# Fitting a minibinder to the S1 domain of Dis3

The starting design is an 89-residue minibinder that rests its second and third helices against the S1 motif domain of the exosome complex exonuclease Dis3 from Schizosaccharomyces pombe.

Target sequence: GQALKGGVAEEDAYVIKVFKNGFVVFIARFGLEGIVYTKSLSSVLEPNVEYVEDEYKLNIEIRDQPKPQTVQIQMFQQVRVRVTTVRDEHSGKQKVQITLV

Starting binder sequence: MSEDQKLLEKLRGYLLPEQVDILEEFVDDVVRKGKVISKEDLDQLISRMKNNFGKGATYGLSPEKKKEVKELVDKIADILREAFRKANQ

This is the structural model for those sequences.
Amino acid sequence: GQALKGGVAEEDAYVIKVFKNGFVVFIARFGLEGIVYTKSLSSVLEPNVEYVEDEYKLNIEIRDQPKPQTVQIQMFQQVRVRVTTVRDEHSGKQKVQITLV
Amino acid sequence: MSEDQKLLEKLRGYLLPEQVDILEEFVDDVVRKGKVISKEDLDQLISRMKNNFGKGATYGLSPEKKKEVKELVDKIADILREAFRKANQ
Repeated sequence: GQALKGGVAEEDAYVIKVFKNGFVVFIARFGLEGIVYTKSLSSVLEPNVEYVEDEYKLNIEIRDQPKPQTVQIQMFQQVRVRVTTVRDEHSGKQKVQITLV
Repeated sequence: MSEDQKLLEKLRGYLLPEQVDILEEFVDDVVRKGKVISKEDLDQLISRMKNNFGKGATYGLSPEKKKEVKELVDKIADILREAFRKANQ
């Protein structure tokens, strides 16, 4: 990936593809795409995920708290993401990680 | 070449190839591949498409080019709605 100011940036991005365990986002400013997996949206329990392929949609129930929180992701949706460069311990190469803000 | 293909080809003069490929795949799904979708969901997807490709995807373009992209995307939206209407008459 491109070098980022301080190695971290928050950017507007757009969902360009949805699949059953995640979605692909595109950051037009950098010409960069990356995958956000549904597992990355929770820290304790795996989320419950309903993939509605015909609607290009994921309904994601995050179960880390006493009360469930839901996130809906649909193709073409604008999202805010954090882009981080990290060094892959296995390969020694830099990778770009993309997470929802 | 079909009208939707002509419009997408014009968009390639303004937008990144990856962005047009994404739009082309969506258009092809609706126009030719018989994607099963409700009117409500199609309306929502078209609204998001227009916002994505009429505003966000035009970052850095001149005002004149932004207007041209918006017009092309709006015409594609019309084609999508007409294709849906025909499939559900």

All structures and binding outcomes here are computed predictions rather than laboratory measurements.

The binder's F26, R48, M49 and F53 gather around target F76, on a strand, while its K35 and D41 face an acidic loop formed by target E53, D54 and E55. Elsewhere, the binder's L16, Q19, I22 and N52 meet a patch made of target Y14, I16 and F26.

Each round mutates the reference, meaning the best design so far, and is judged against it. Target residues are always identified as such, and all others belong to the binder.

## The loop facing the acidic edge

Round 1 makes K35E. The loop lysine forms a salt bridge with target D54, hydrogen-bonds to the backbone of target E53 and lies against target Y56. How would you characterise the outcome?

Predicted binding is severely impaired, and the variant cannot be placed reliably on the target. A likely cause is repulsion between the glutamate and the acidic loop.

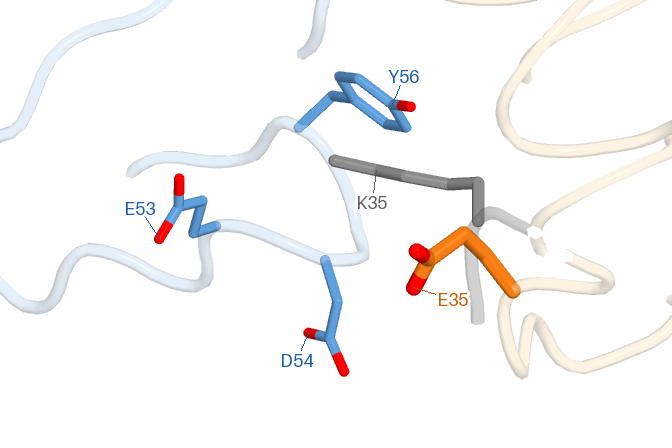
K35E beside target E53, D54 and Y56, with the old side chain in gray, the new one in orange and target residues in blue. Each close-up shows one of several predicted models, with close polar atoms joined by dashes; some don't hold up in repeat predictions, and the text doesn't count them.

Round 2 makes I37K, at a loop isoleucine that only grazes target D54. What is the impact on binding strength?

Predicted strength increases, and I37K joins the reference. The lysine settles against target D54, probably helped by their opposite charges. L45 and R48 gain contact with target M75, while binder F26 loses it and K35 loosens its hold.

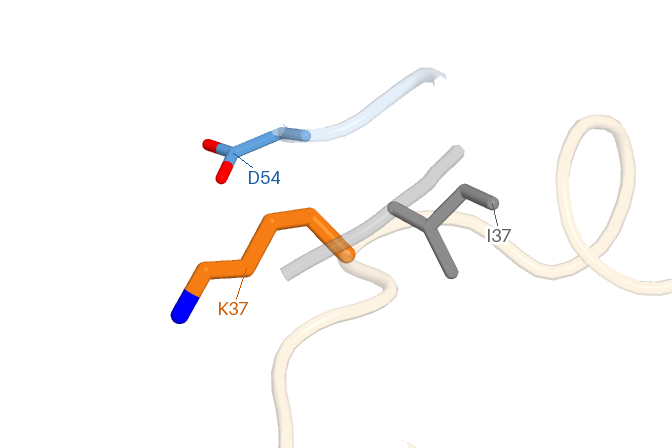
I37K next to target D54.

Round 3 combines K35E+F53Y. K35 now just brushes target E53, D54 and Y56, and F53, on helix 3, leans on target F76. Can you tell how binding shifts, if at all?

It is predicted to shift downward. The binder adopts a different pose, with E35 hydrogen-bonded to target Y14 but near the like charge of target D12, and Y53 bonded to the backbone of target I16. The charge reversal is suspect after round 1, but either mutation could contribute.

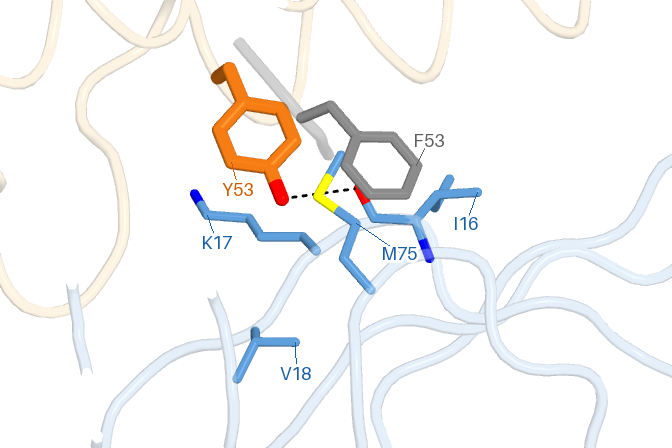
F53Y with target I16, K17, V18 and M75, the old binder laid onto the new pose.

## The central strand and its borders

Round 4 pairs L45Y+R48H on helix 3. L45 touches target Y56 and M75. R48 lies along target Q74, F76 and Q77, hydrogen-bonding to target Q74 and the backbone of target M75. Is the pair likely to strengthen binding?

No, it is predicted to weaken it greatly, and no dependable pose emerges. Tyrosine may crowd the site and histidine may lack arginine's reach, though their effects cannot be separated here.

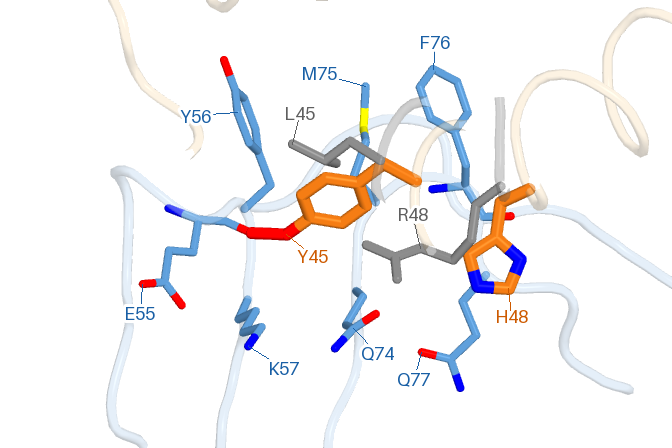
L45Y+R48H among target Y56, Q74, M75, F76 and Q77.

Round 5 makes M49F, where a helix 3 methionine rests on target F76. How would you describe the result?

Modelled binding is impaired. The new ring still meets target F76, but L45 and R48 lose their contacts with target M75, and N52 parts from target F76. A flexible side chain plausibly fits here with less disturbance to its neighbours.

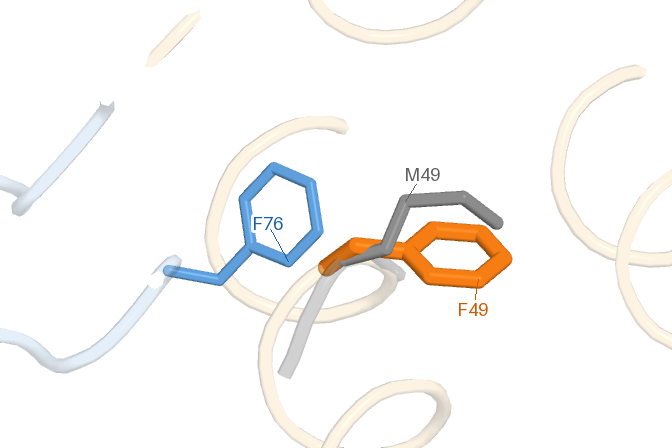
M49F against target F76.

Round 6 makes V36W, at a loop valine in faint contact with target D54 and Y56. What happens to binding strength?

Computed strength falls sharply, and the binder's placement becomes uncertain. The valine's slight contacts do not explain such a loss, but tryptophan may be too bulky for this loop.

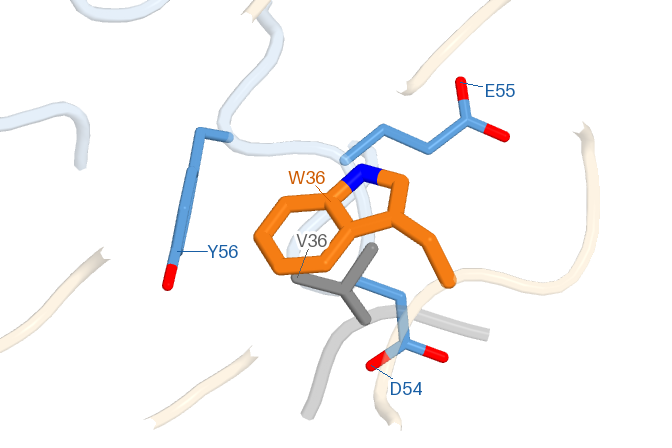
V36W near target D54, E55 and Y56.

Round 7 makes R48F, replacing the arginine that hydrogen-bonds to target Q74 and M75. Which way does binding shift, if at all?

The prediction shifts far downward, with no trustworthy bound arrangement. A phenyl ring cannot supply those hydrogen bonds, and offering target F76 an aromatic neighbour apparently does not compensate.

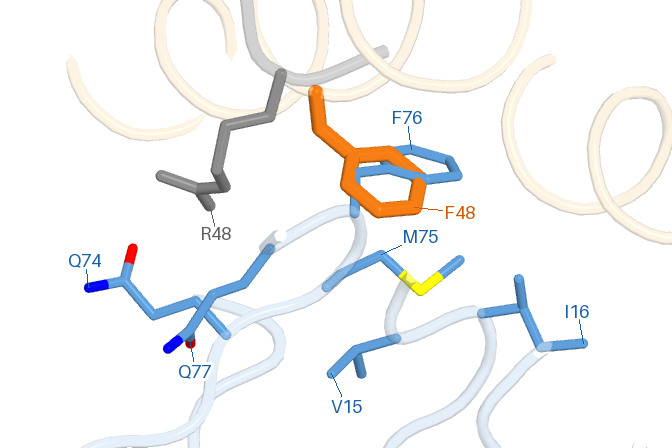
R48F with target Q74, M75, F76 and Q77, the variant laid onto the earlier design's pose.

Round 8 makes D41K. This helix 3 aspartate sits against target E55, which is also negative. Is the mutation likely to strengthen binding?

Yes, according to the prediction, and D41K is carried forward. The lysine forms a salt bridge with target E55, and K35 gains contact with target E53, though L45 leaves target M75. Turning repulsion into attraction seems to outweigh the nearby positive charge of target K57.

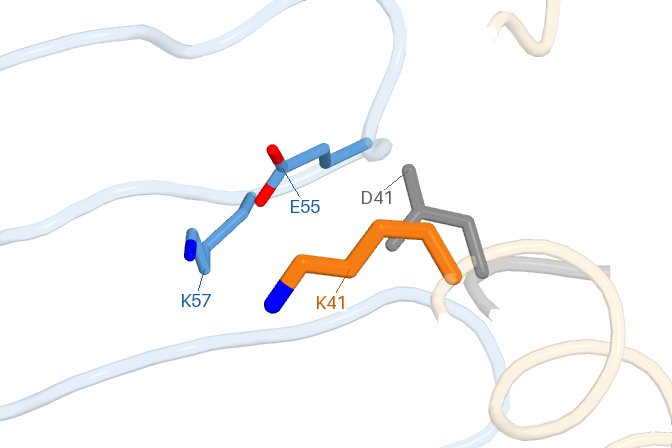
D41K beside target E55 and K57.

## Across the two helices

Round 9 combines Q19H+F26L on helix 2. Q19 touches target F26, while the binder's own F26 meets target Y56 and F76. How would you characterise their joint effect?

Predicted binding improves, and both mutations enter the reference. H19 and L26 keep the same partners, and L45 now reaches target F76. The smaller leucine may let the helices seat more snugly, but neither mutation can be credited alone.

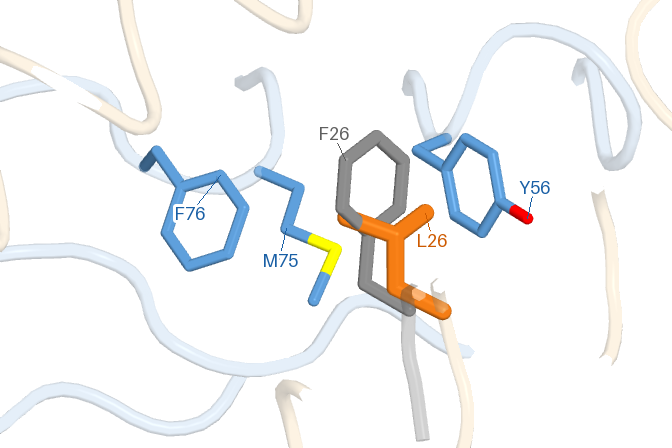
The binder's F26L with target Y56, M75 and F76.

Round 10 makes K55D, at a helix 3 lysine that scarcely reaches target Y14. What is the effect on binding strength?

Predicted strength is essentially unaffected, so the reference stays. The aspartate contacts target Y14 and hydrogen-bonds to it. Such a bond may bring little because both partners could otherwise bond to water.

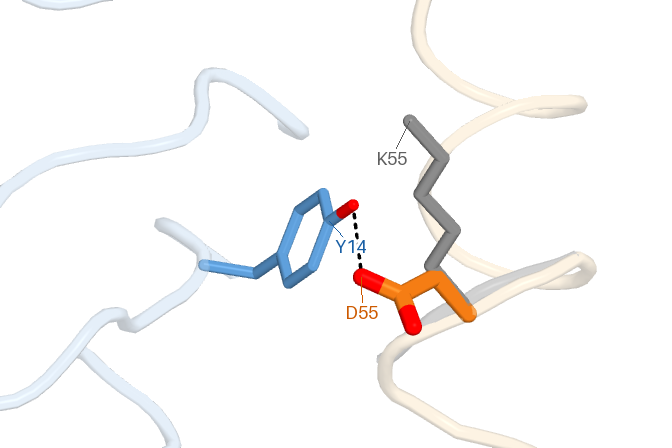
K55D next to target Y14.

Round 11 makes R48N. The arginine currently lies against target Q74 and F76, with hydrogen bonds to target Q74 and the backbone of target M75. Can you say whether binding shifts?

It shifts steeply downward in the prediction. Asparagine still bonds to target Q74 and touches target F76 and Q77, but the backbone bond is gone, and K35 and L45 lose contacts too. As with the other replacements here, the likely problem is losing arginine's combination of length and hydrogen-bond donors.

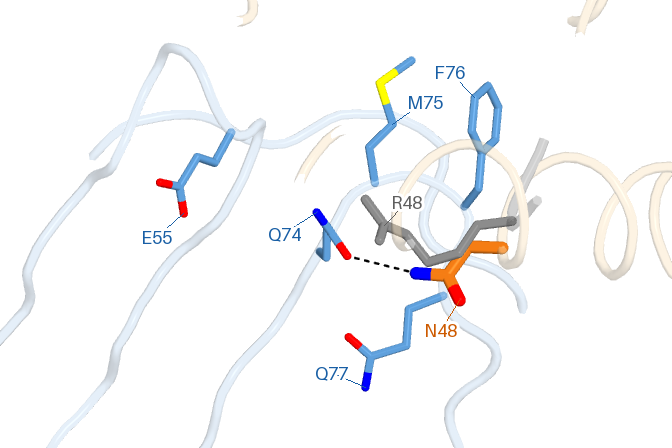
R48N among target Q74, M75, F76 and Q77.

## Charges along the acidic loop

Round 12 makes K41N, at the lysine that forms a salt bridge with target E55. Is stronger binding likely?

No, much weaker binding is predicted, and the variant finds no convincing position on the target. The salt bridge may be an important support in this particular reference, although there are no reliable new contacts to confirm it.

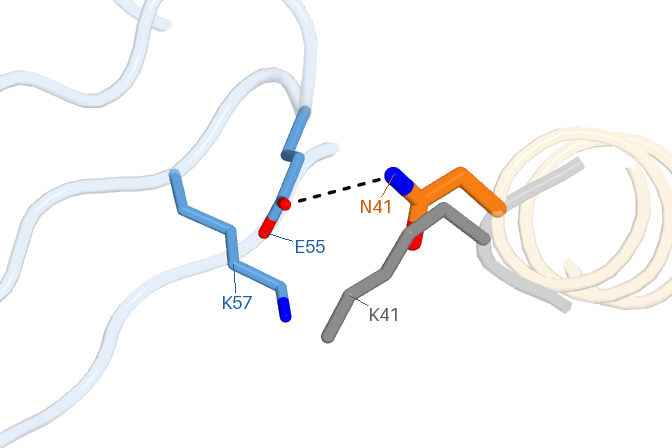
K41N near target E55 and K57.

Round 13 makes K35R. Here the lysine touches target E53, D54 and Y56, forming a salt bridge with the first. How would you describe the outcome?

Modelled binding is about unchanged, and the lysine stays. Arginine hydrogen-bonds to target Y51 and the backbone of target E53, while K37 regains contact with target D54. Set beside K35E, this suggests that either long, positive side chain suits the site.

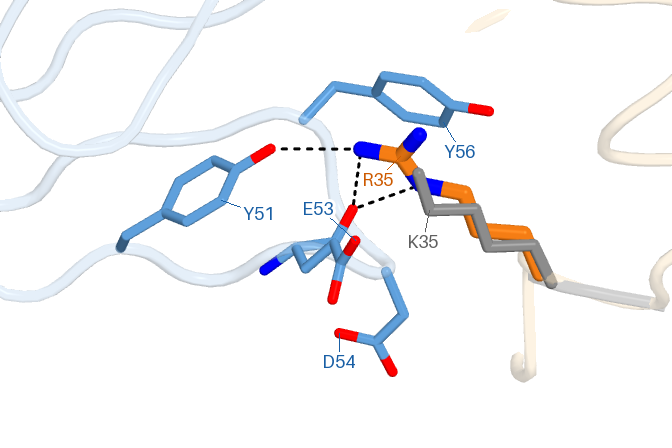
K35R with target Y51, E53, D54 and Y56.

## The aromatic patch

Round 14 makes N52F, where a helix 3 asparagine meets target Y14 and F76. What does this do to binding strength?

Computed strength increases, and N52F becomes part of the reference. The ring contacts target Y14, I16, F26 and F76, and R48 regains target Q77. Phenylalanine probably covers this largely nonpolar surface better than a small polar amide can.

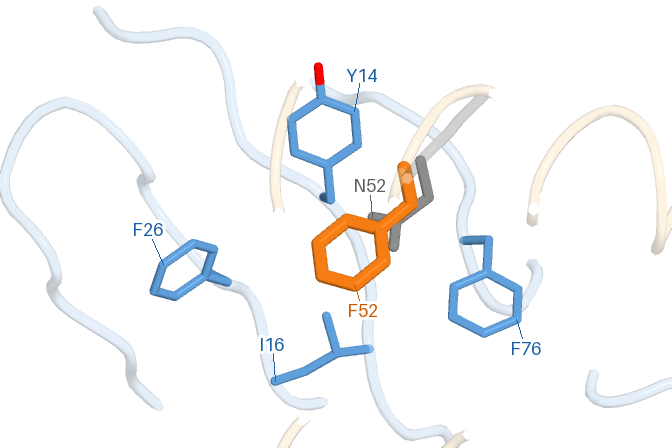
N52F among target Y14, I16, F26 and F76.

Round 15 pairs F52W+Y59M. F52 covers the patch just described, and the loop residue Y59 rests on target A28 and R29, in a helix. How does binding move, if at all?

It is predicted to stay about level, so neither mutation is kept. Tryptophan retains the same partners, methionine touches only target A28, and I22 and F53 lose target F76. The patch seems to accept a larger ring, although opposing effects could be cancelling.

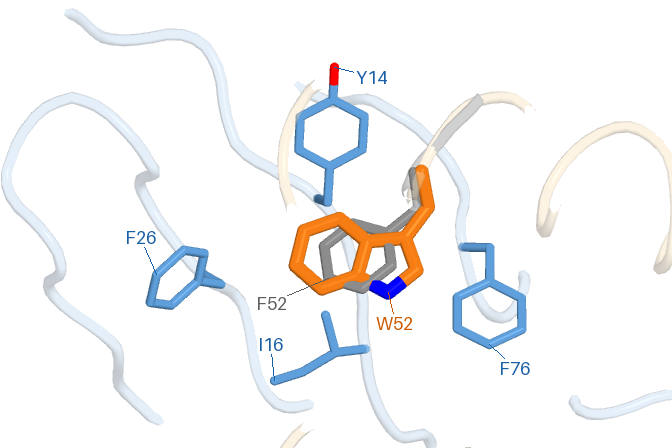
F52W against target Y14, I16, F26 and F76.

## The acidic edge and the patch together

Round 16 makes V36N, at the valine that skims target D54 and Y56. Is it likely to strengthen binding?

No, the prediction is roughly neutral, and the valine stays. Asparagine makes no lasting contact with the target, and K35 stops resting against target E53. This fits the idea that the valine contributes little directly and that tryptophan's problem is size.

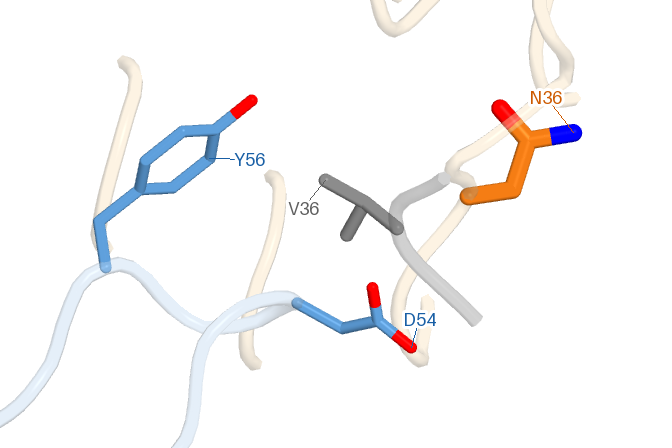
V36N near target D54 and Y56.

Round 17 combines V36I+F52D, changing that same valine and the ring that contacts target Y14, I16, F26 and F76. How would you characterise the result?

Predicted binding is greatly impaired. I36 touches target Y56, while D52 leaves the patch for target Q77 and Q78, and H19 and F53 pick up target Y14. A charge probably suits the nonpolar patch poorly, though V36I is not tested alone and may share responsibility.

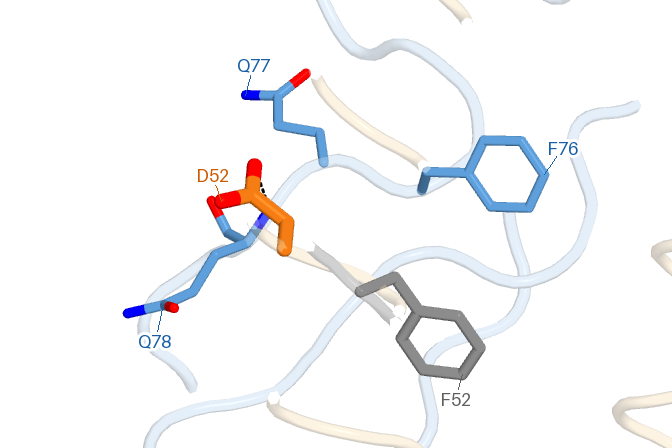
F52D with target F76, Q77 and Q78, the old binder laid onto the new pose.

Round 18 makes K41N in the current reference, where the lysine still pairs with target E55 and lies near target K57. What is the impact on binding strength?

Predicted strength is about the same, and the lysine is retained. Asparagine stays against target E55 and hydrogen-bonds to it. Only N52F separates this reference from that of round 12, so a better-covered aromatic patch may make the salt bridge dispensable.

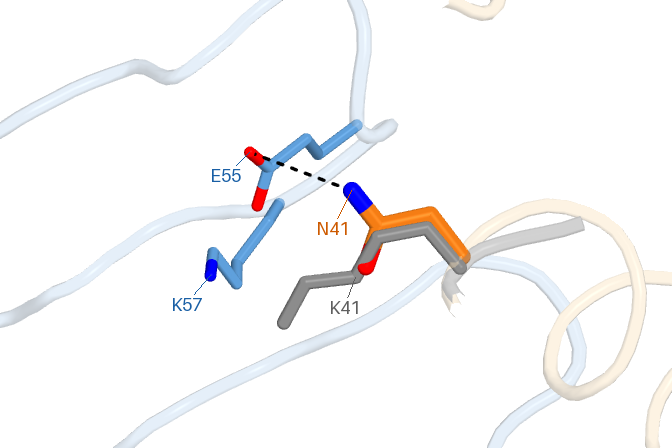
K41N beside target E55 and K57.

## What this target wants from a binder

The best design overall is the round 14 variant, carrying Q19H+F26L+I37K+D41K+N52F. Its predicted binding is far better than the starting design's, and its interface is modelled with confidence.

Final binder sequence: MSEDQKLLEKLRGYLLPEHVDILEELVDDVVRKGKVKSKEKLDQLISRMKNFFGKGATYGLSPEKKKEVKELVDKIADILREAFRKANQ

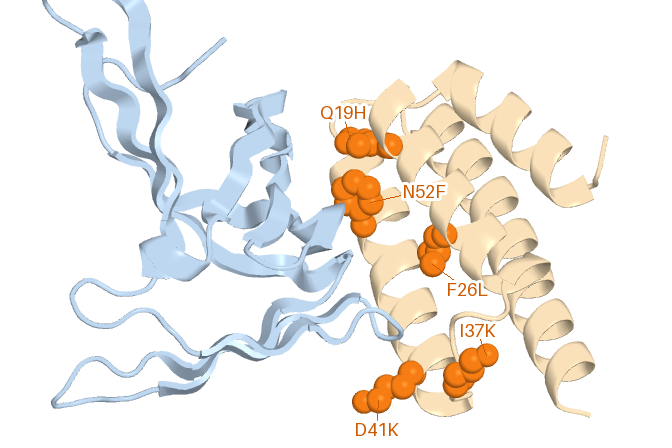
The whole final complex, with the target in pale blue, the binder in pale orange and side chains that differ from the start as orange spheres.

The predictions favor a nonpolar core around target F76, supplied by binder I22, L26, L45, M49 and F53. They favor an aromatic ring at binder position 52, extending that cover over target Y14, I16 and F26. At position 48 they favor arginine, which reaches target Q74 and the backbone of target M75. Every variant that replaces it fares far worse.

Along the target's acidic loop, the predictions favor positive side chains: lysine or arginine at binder position 35, and lysine at 37 and 41. The direct contact made by K37 comes and goes, and asparagine serves about equally well at 41 once F52 is present.

The predictions disfavor acidic residues at binder positions 35 and 41, tryptophan at 36, phenylalanine at 49 and probably aspartate at 52. They also give little reward for simply adding a hydrogen bond, as at position 55, compared with matching the target's charge and covering its nonpolar surface.